# Refining a minibinder against a Bacteroidales protein

A methionine on a short helix is the landmark of this site, its flexible, oily side chain lying beside strands that mix hydrophobic and acidic residues. The target is a Bacteroidales bacterium protein annotated as a nuclear pore complex subunit, and the sequence shown may be a single domain of it. The binder has 64 residues. Every structure and every change in binding here comes from computation, not from experiment.

Target sequence: MSAMIEPLVIQATHDCPDVILNKEMNCLEISGKALPENPKEFFNPIVDWIKEYAKEPNDETIISFKMEYINSASQKKIHDIILICKEIHERNNPVYIDWYYHPDDDGMKEEGETLSDLVKIPFRFFIY

Starting binder: QMSKREIYFDAKRELARRNPEIAERLARGYFSREVLEEYLEEVRGLSPEEAREEARSIFSRPLQ

The two are predicted to dock like this:
Amino acid sequence: MSAMIEPLVIQATHDCPDVILNKEMNCLEISGKALPENPKEFFNPIVDWIKEYAKEPNDETIISFKMEYINSASQKKIHDIILICKEIHERNNPVYIDWYYHPDDDGMKEEGETLSDLVKIPFRFFIY
Amino acid sequence: QMSKREIYFDAKRELARRNPEIAERLARGYFSREVLEEYLEEVRGLSPEEAREEARSIFSRPLQ
């Protein structure tokens, strides 16, 4: 039995999103602009956190993406995170991907729709 | 000093009167940054900047 995972909280910068990954408070949120200078260095701790969380997830998993911009390297990492969420879903554990987009940002909406079609787990779309 | 659990239940009680959608999310155990910041501003009287910093601190607390 794995121990409860410690939270991972990263403060946003100009180039990197804000990250709140807290199992105890059931808050999994990534928001802001994602164009890190070193994509692996920024995202690997997040991917590792989600992998560990997935070993013993909460009764319901909701992960929220409220992105202003996502460069191509970051899109790949976000896809990896969502694929880990798919593993949770395949074990009959409820999962929702909450995808937020600005009303005038058709590109961000389409990006969420593309991921939804590729991964085939529940997405919920919100305007903000 | 309120624990994370005490904060959760106080937010559930105090915000449920104001917004039924928030009450439903909290009843399911979901606790967004926006909900915590709203609680800190409206119930605990913090400024928006103070609420943002305190919410980050609360989410960052190590497990006991």

The methionine is target M25, and binder K4, F31, I58 and F59 all touch it in the starting model. Each variant is built from the best design so far and compared with it. Edited positions always belong to the binder.

1. With R to F at position 33, P to R at 62 and L to A at 63 in place, predicted binding falls sharply. R33 had formed a salt bridge with target D18, P62 had grazed target E6, and L63 had rested against target M4, E6 and E24. The variant has no reliable docking arrangement, and the loss cannot be assigned to one edit. The starting design stays.

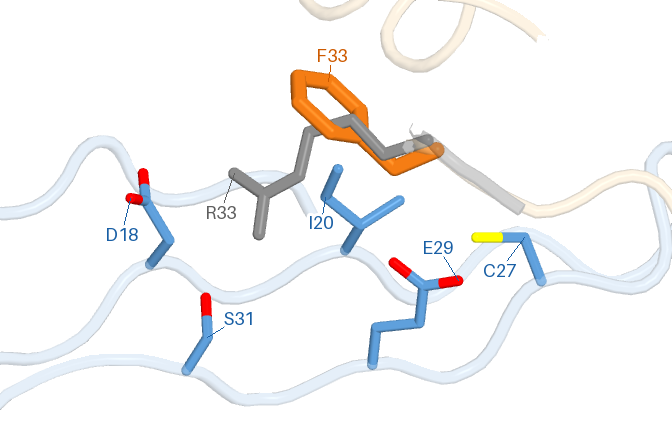
R to F at position 33 near target D18, I20 and E29, with the old side chain gray, the new one orange and target residues blue. Dashes in these pictures mark polar contacts in a single prediction; the description keeps to bonds found in a majority of the models.

2. With L to S at position 36, F to W at 59 and L to Q at 63, predicted binding comes out much weaker than for the best design so far. F59 had nestled among target I20, N22, M25 and C27, while L36 only brushed M25. Tryptophan may be too bulky there, and the other edits remove hydrophobic surface, but no dependable complex emerges to separate these effects. All are dropped.

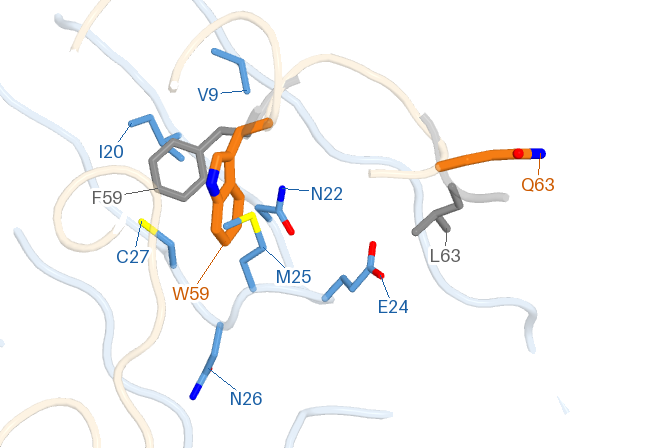
F to W at position 59 and L to Q at 63, overlaid on the earlier pose near target I20, E24, M25 and C27.

3. Here R to F at position 56 raises predicted binding. On the binder's fourth helix, R56 had lain against target V9 and Q11 and paired with D18. The phenylalanine covers those residues and reaches target I20 too, while binder R52 takes over the salt bridge to D18. The likely benefit is better burial of a hydrophobic strand surface with the acid still paired. F56 is carried forward.

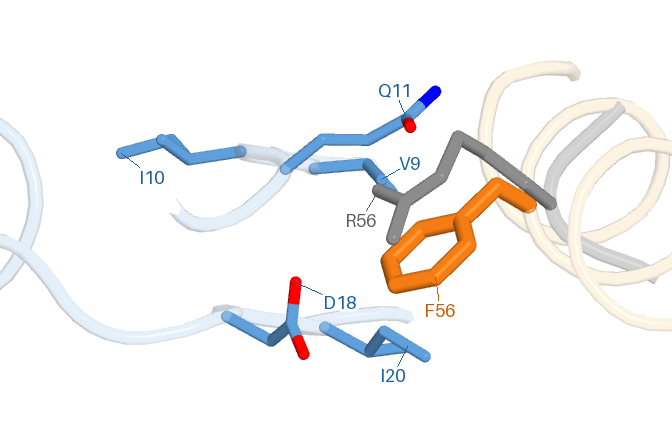
R to F at position 56 beside target V9, Q11, D18 and I20.

4. With F to V at position 31, R to I at 33 and F to Y at 59 in place, modelled binding drops steeply. V31 loses the phenylalanine's hold on target M25, including a backbone hydrogen bond. I33 gives up the salt bridge to target D18, and Y59 no longer leans on target N22, though their backbone bond survives. Binder R28 and Y30 also release target E60. Any of these losses could matter, and the variant is set aside.

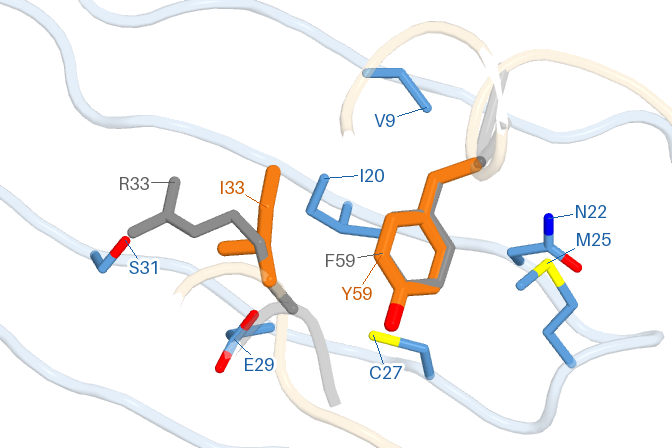
F to Y at position 59 and R to I at 33 among target I20, N22, M25, C27 and E29.

5. With G to F at position 29, computed binding comes out far weaker than for the best design so far. G29 sits in the loop after the binder's second helix, just skimming target M25 and N26. The variant finds no convincing placement, perhaps because the loop cannot accommodate a ring. Glycine stays.

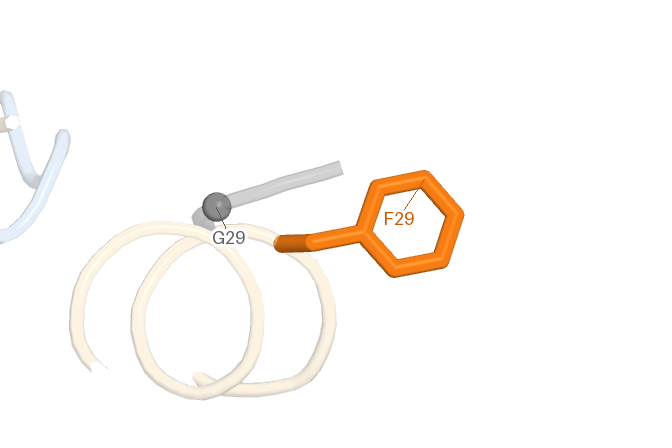
G to F at position 29, overlaid on the earlier pose, with no target residue near enough to draw.

6. Here G to L at position 29 greatly lowers predicted binding. Leucine is smaller and more flexible than phenylalanine, yet the loop's light contact with target M25 and N26 again gives way to an uncertain complex. Glycine can adopt backbone angles that strain other residues, which may be what this turn needs. The edit is discarded.

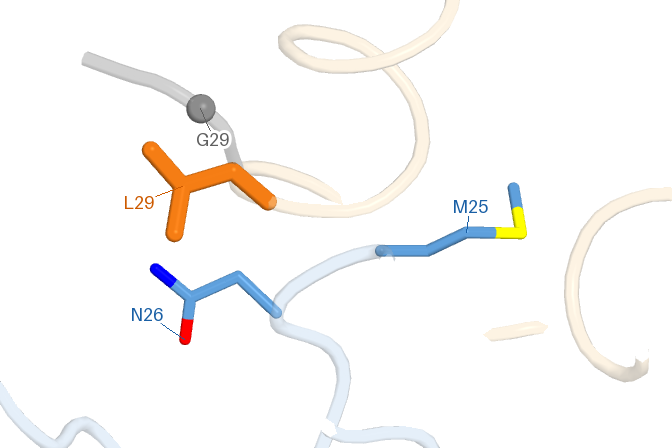
G to L at position 29, overlaid on the earlier pose beside target M25 and N26.

7. With S to Y at position 60 in place, binding is predicted to fall. Both side chains touch target V9 from the binder's fourth helix, so the large ring gains no new partner. The contacts do not explain the decline, and serine is retained.

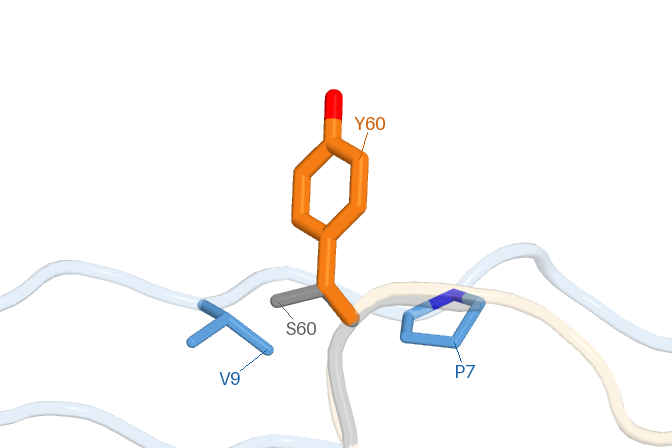
S to Y at position 60 near target P7 and V9.

8. With Y to H at position 30, predicted binding comes out about equal to that of the best design so far. This loop tyrosine had lain across target N26, E60 and I62 and hydrogen bonded to E60. Histidine covers the same residues and bonds to both N26 and E60, although binder R28 now sits near the like charge of target R124. Either polar ring seems to suit this partly polar surface. Y30 remains.

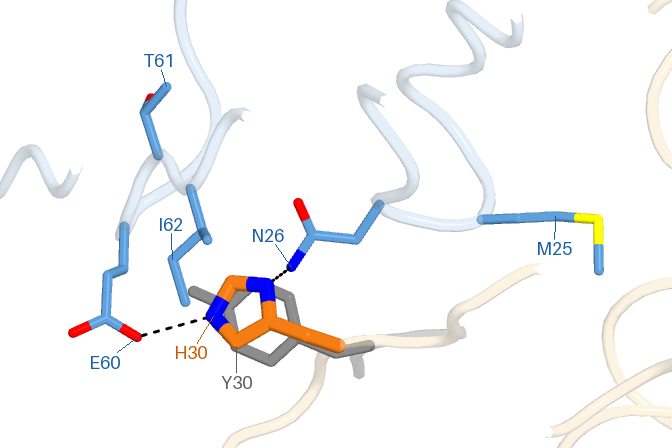
Y to H at position 30 beside target N26, E60 and I62.

9. Here F to T at position 31, L to I at 36 and F to L at 59 together lower modelled binding. T31 loses both the side-chain contact and the backbone bond with target M25, and I36 makes no lasting contact. L59 still meets target I20, M25 and C27 and keeps its backbone bond to N22, but no longer rests against that residue. Thinner coverage around the methionine is a plausible cause, though no edit is isolated. None is kept.

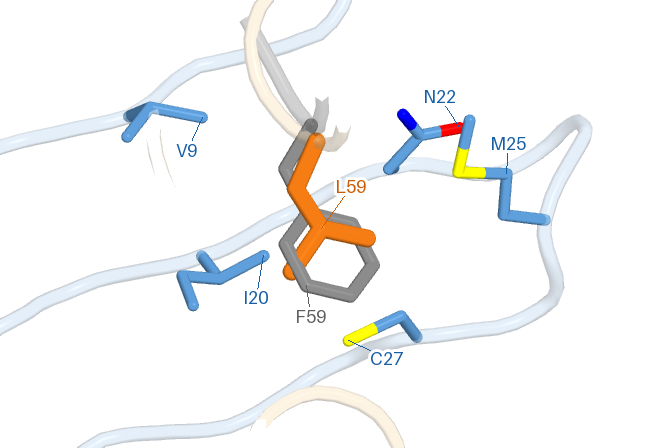
F to L at position 59 among target I20, N22, M25 and C27.

10. With R to L at position 33 in place, predicted binding rises. At the start of the binder's third helix, leucine preserves the contact with target I20 and the backbone bond to target E29, giving up the salt bridge to D18. Elsewhere, binder K4 engages target E24 and M25, and L63 reaches target M4, while Y8 leaves M25 and L63 loses a backbone bond to E24. With binder R52 available to pair with D18, a hydrophobic neighbor for I20 may be worth more than another charge. L33 is carried forward.

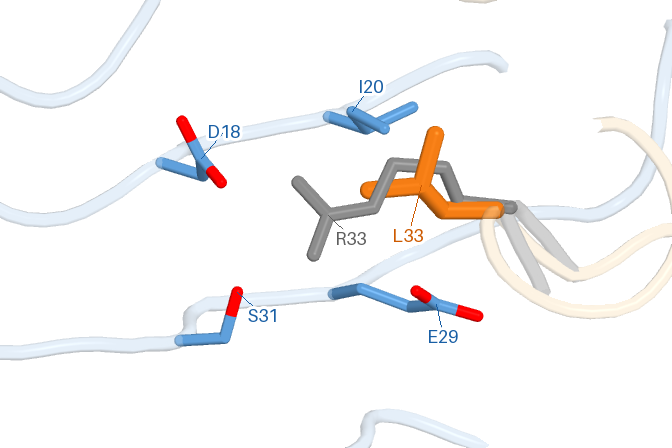
R to L at position 33 near target D18, I20 and E29.

11. With F to D at position 9, computed binding comes out level with that of the best design so far. Neither side chain on this first helix makes lasting contact with the target. Binder Y8 returns to target M25 as K4 lets go of E24 and M25, and L63 shifts its contacts, with no apparent net effect. F9 stays.

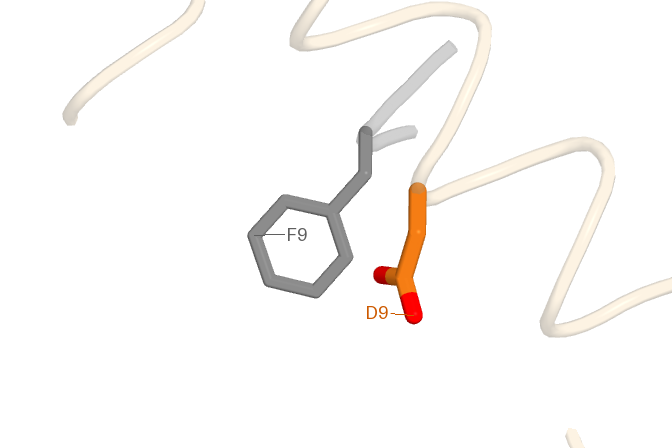
F to D at position 9, with no target residue near enough to draw.

12. Here F to Q at position 59 sharply lowers predicted binding. The ring had filled the space among target I20, N22, M25 and C27, and without it the binder has no trustworthy placement. A polar amide is probably a poor match for this largely hydrophobic patch. Because the edit comes alone, it shows directly that the prediction depends on position 59. F59 is retained.

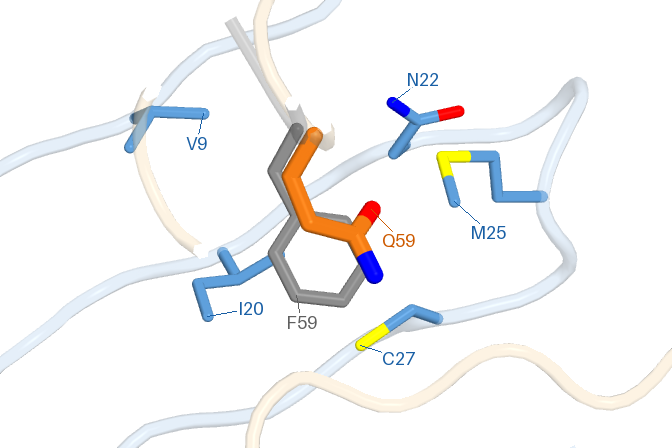
F to Q at position 59, overlaid on the earlier pose among target I20, N22, M25 and C27.

13. With G to A at position 29 in place, modelled binding falls steeply. Glycine had skimmed target M25 and N26, whereas alanine only grazes target I62, and binder S60 loses target V9. Even a methyl group is costly, which suggests that the loop needs glycine's backbone freedom or its lack of bulk. G29 remains.

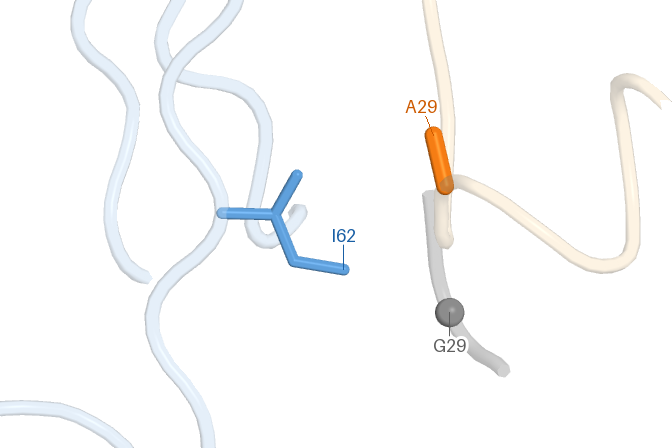
G to A at position 29 near target I62, with the old binder overlaid on the new pose.

14. With R to A at position 61, predicted binding comes out about the same as for the best design so far. In the binder's tail, arginine had only brushed target P7, and alanine brushes P7 and N22. Binder Y8 again replaces K4 at target M25, while the K4 salt bridge and some F59 contact with N22 disappear. The long charged side chain seems to contribute little, but the edit brings no gain and is not adopted.

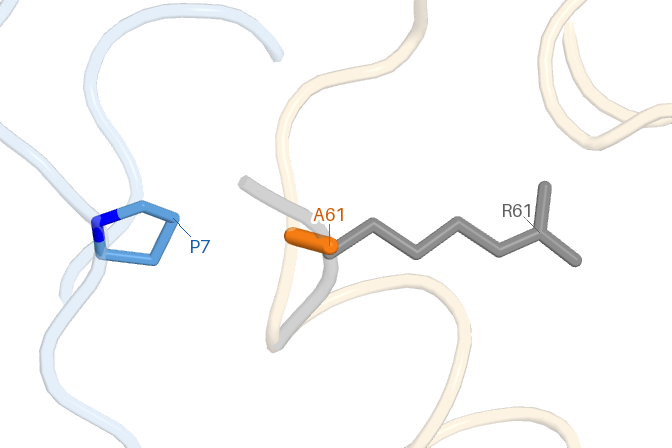
R to A at position 61 near target P7.

15. Here L to N at position 33 greatly lowers computed binding. Leucine had covered target I20 while its backbone bonded to target E29, and the variant has no well-defined complex. Asparagine is similar in size but polar. Both leucine and the original arginine offer I20 a stretch of hydrocarbon, which asparagine largely lacks, and that may be the difference. L33 stays.

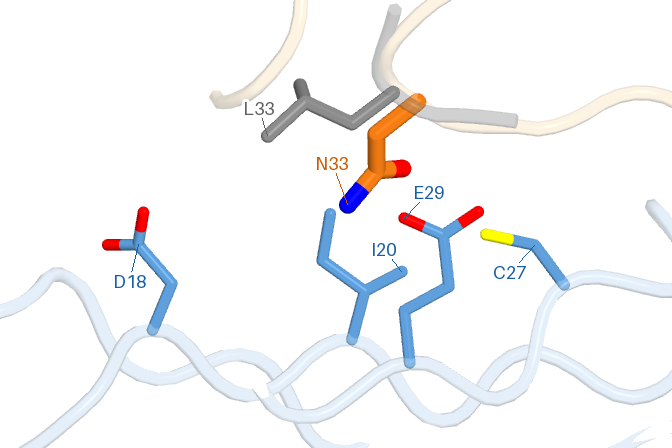
L to N at position 33, overlaid on the earlier pose near target D18, I20 and E29.

16. With S to A at position 32 in place, predicted binding drops sharply. Serine had only lightly touched target C27 and E29. Alanine makes a backbone bond to E29, but the binder shifts: F31 meets target E29, S31 and S64, while Y30 loses its hold on target N26 and its bond to E60, and K4 leaves target E24. A serine just before a helix often caps it, so the hydroxyl may hold this loop in shape. S32 is kept.

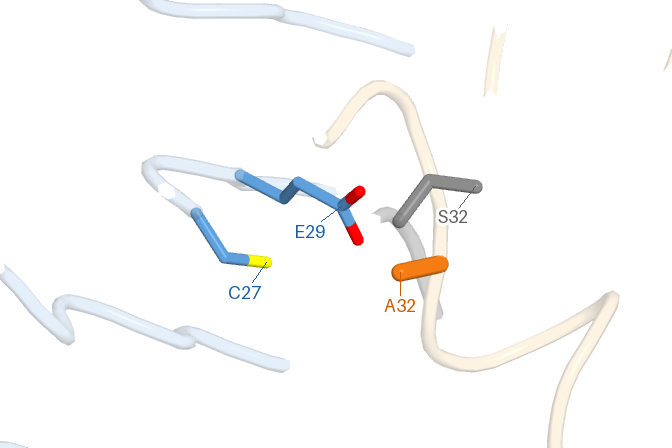
S to A at position 32 beside target C27 and E29.

17. With P to A at position 62, modelled binding comes out weaker than for the best design so far. Proline had merely grazed target E6, and alanine makes no lasting contact. The neighboring binder L63, however, loses both its backbone bond and its side-chain contact with E6. Proline's rigid ring probably positions the tail, and it stays.

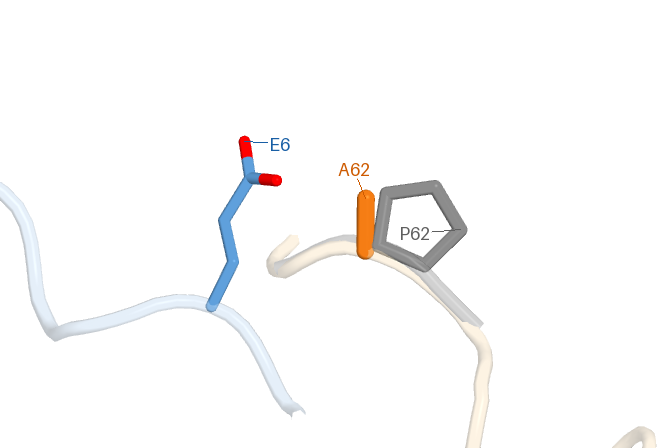
P to A at position 62 near target E6.

18. Here Y to R at position 30, L to K at 33 and F to R at 56 together lower predicted binding greatly. Y30 had covered target N26, E60 and I62, L33 had met target I20, and F56 had spanned target V9 to I20. Positive charges might seem suited to the nearby acids, but no credible complex results. Lost hydrophobic contact is a possible cause, and the edits cannot be judged separately. All are dropped.

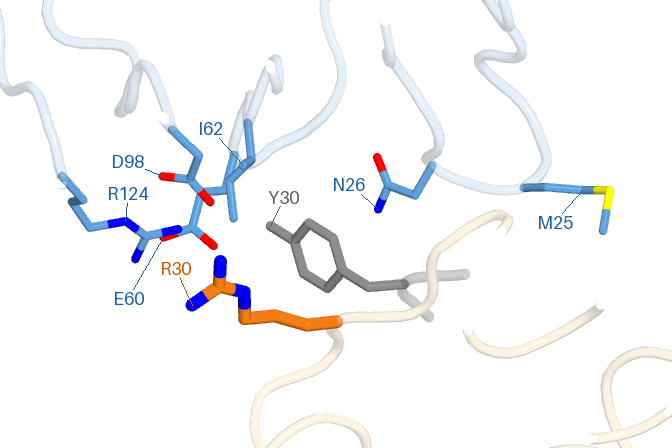
Y to R at position 30, overlaid on the earlier pose near target N26, E60, I62 and R124.

19. With M to L at position 2, K to R at 12 and E to L at 37 in place, predicted binding rises. None of these positions, at the N terminus and on the first and third helices, holds a lasting target contact before or after. Binder Y8 regains target M25, but it has done so before without an overall gain. The contacts leave the improvement largely unexplained, and the edits are carried forward as a set.

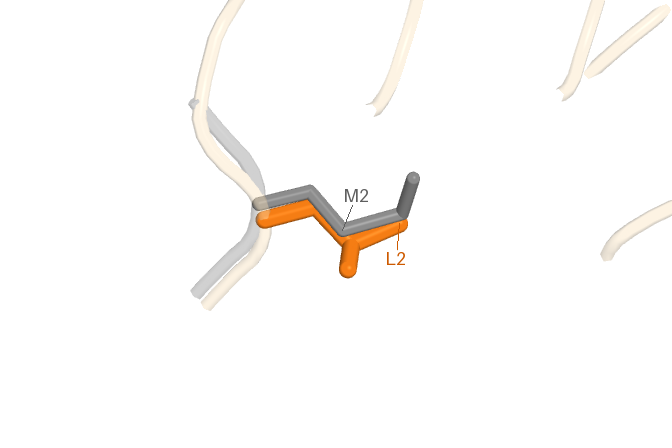
M to L at position 2, with no target residue near enough to draw.

This last variant is the best overall, carrying L2, R12, L33, L37 and F56. Its interface is modelled with confidence, and its predicted binding is far stronger than that of the starting design.

Final binder: QLSKREIYFDARRELARRNPEIAERLARGYFSLEVLLEYLEEVRGLSPEEAREEAFSIFSRPLQ

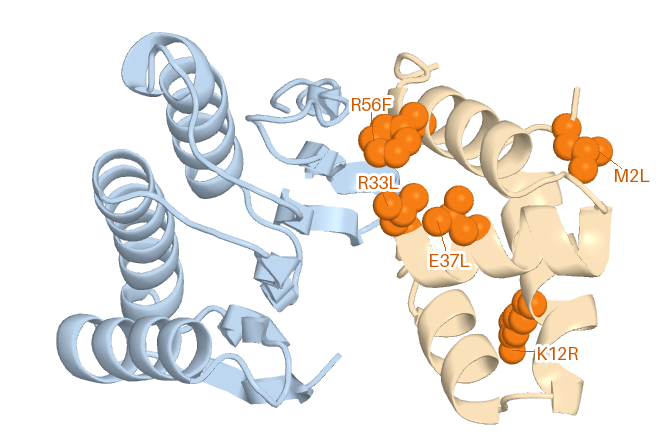
The final complex, with the target pale blue, the binder pale orange and side chains that differ from the start as orange spheres.

For this target, the predictions favor hydrophobic coverage of M25 and the neighboring strands. Phenylalanine at binder position 59 fits among target I20, N22, M25 and C27, with binder Y8, F31 and I58 also surrounding the methionine. Phenylalanine at 56 and leucine at 33 extend that coverage over target V9 and I20. Around this center, binder K4, R28 and R52 pair with target E24, E60 and D18, and position 30 takes a polar ring, tyrosine or histidine.

The predictions also favor preserving residues that appear to shape the backbone: glycine at 29, serine at 32, and proline at 62, which seems to hold binder L63 against target E6. They argue against any of the side chains tried at 29, polar amides at 33 or 59, and tyrosine at 60, and they give no support to trading several hydrophobic contacts for positive charges.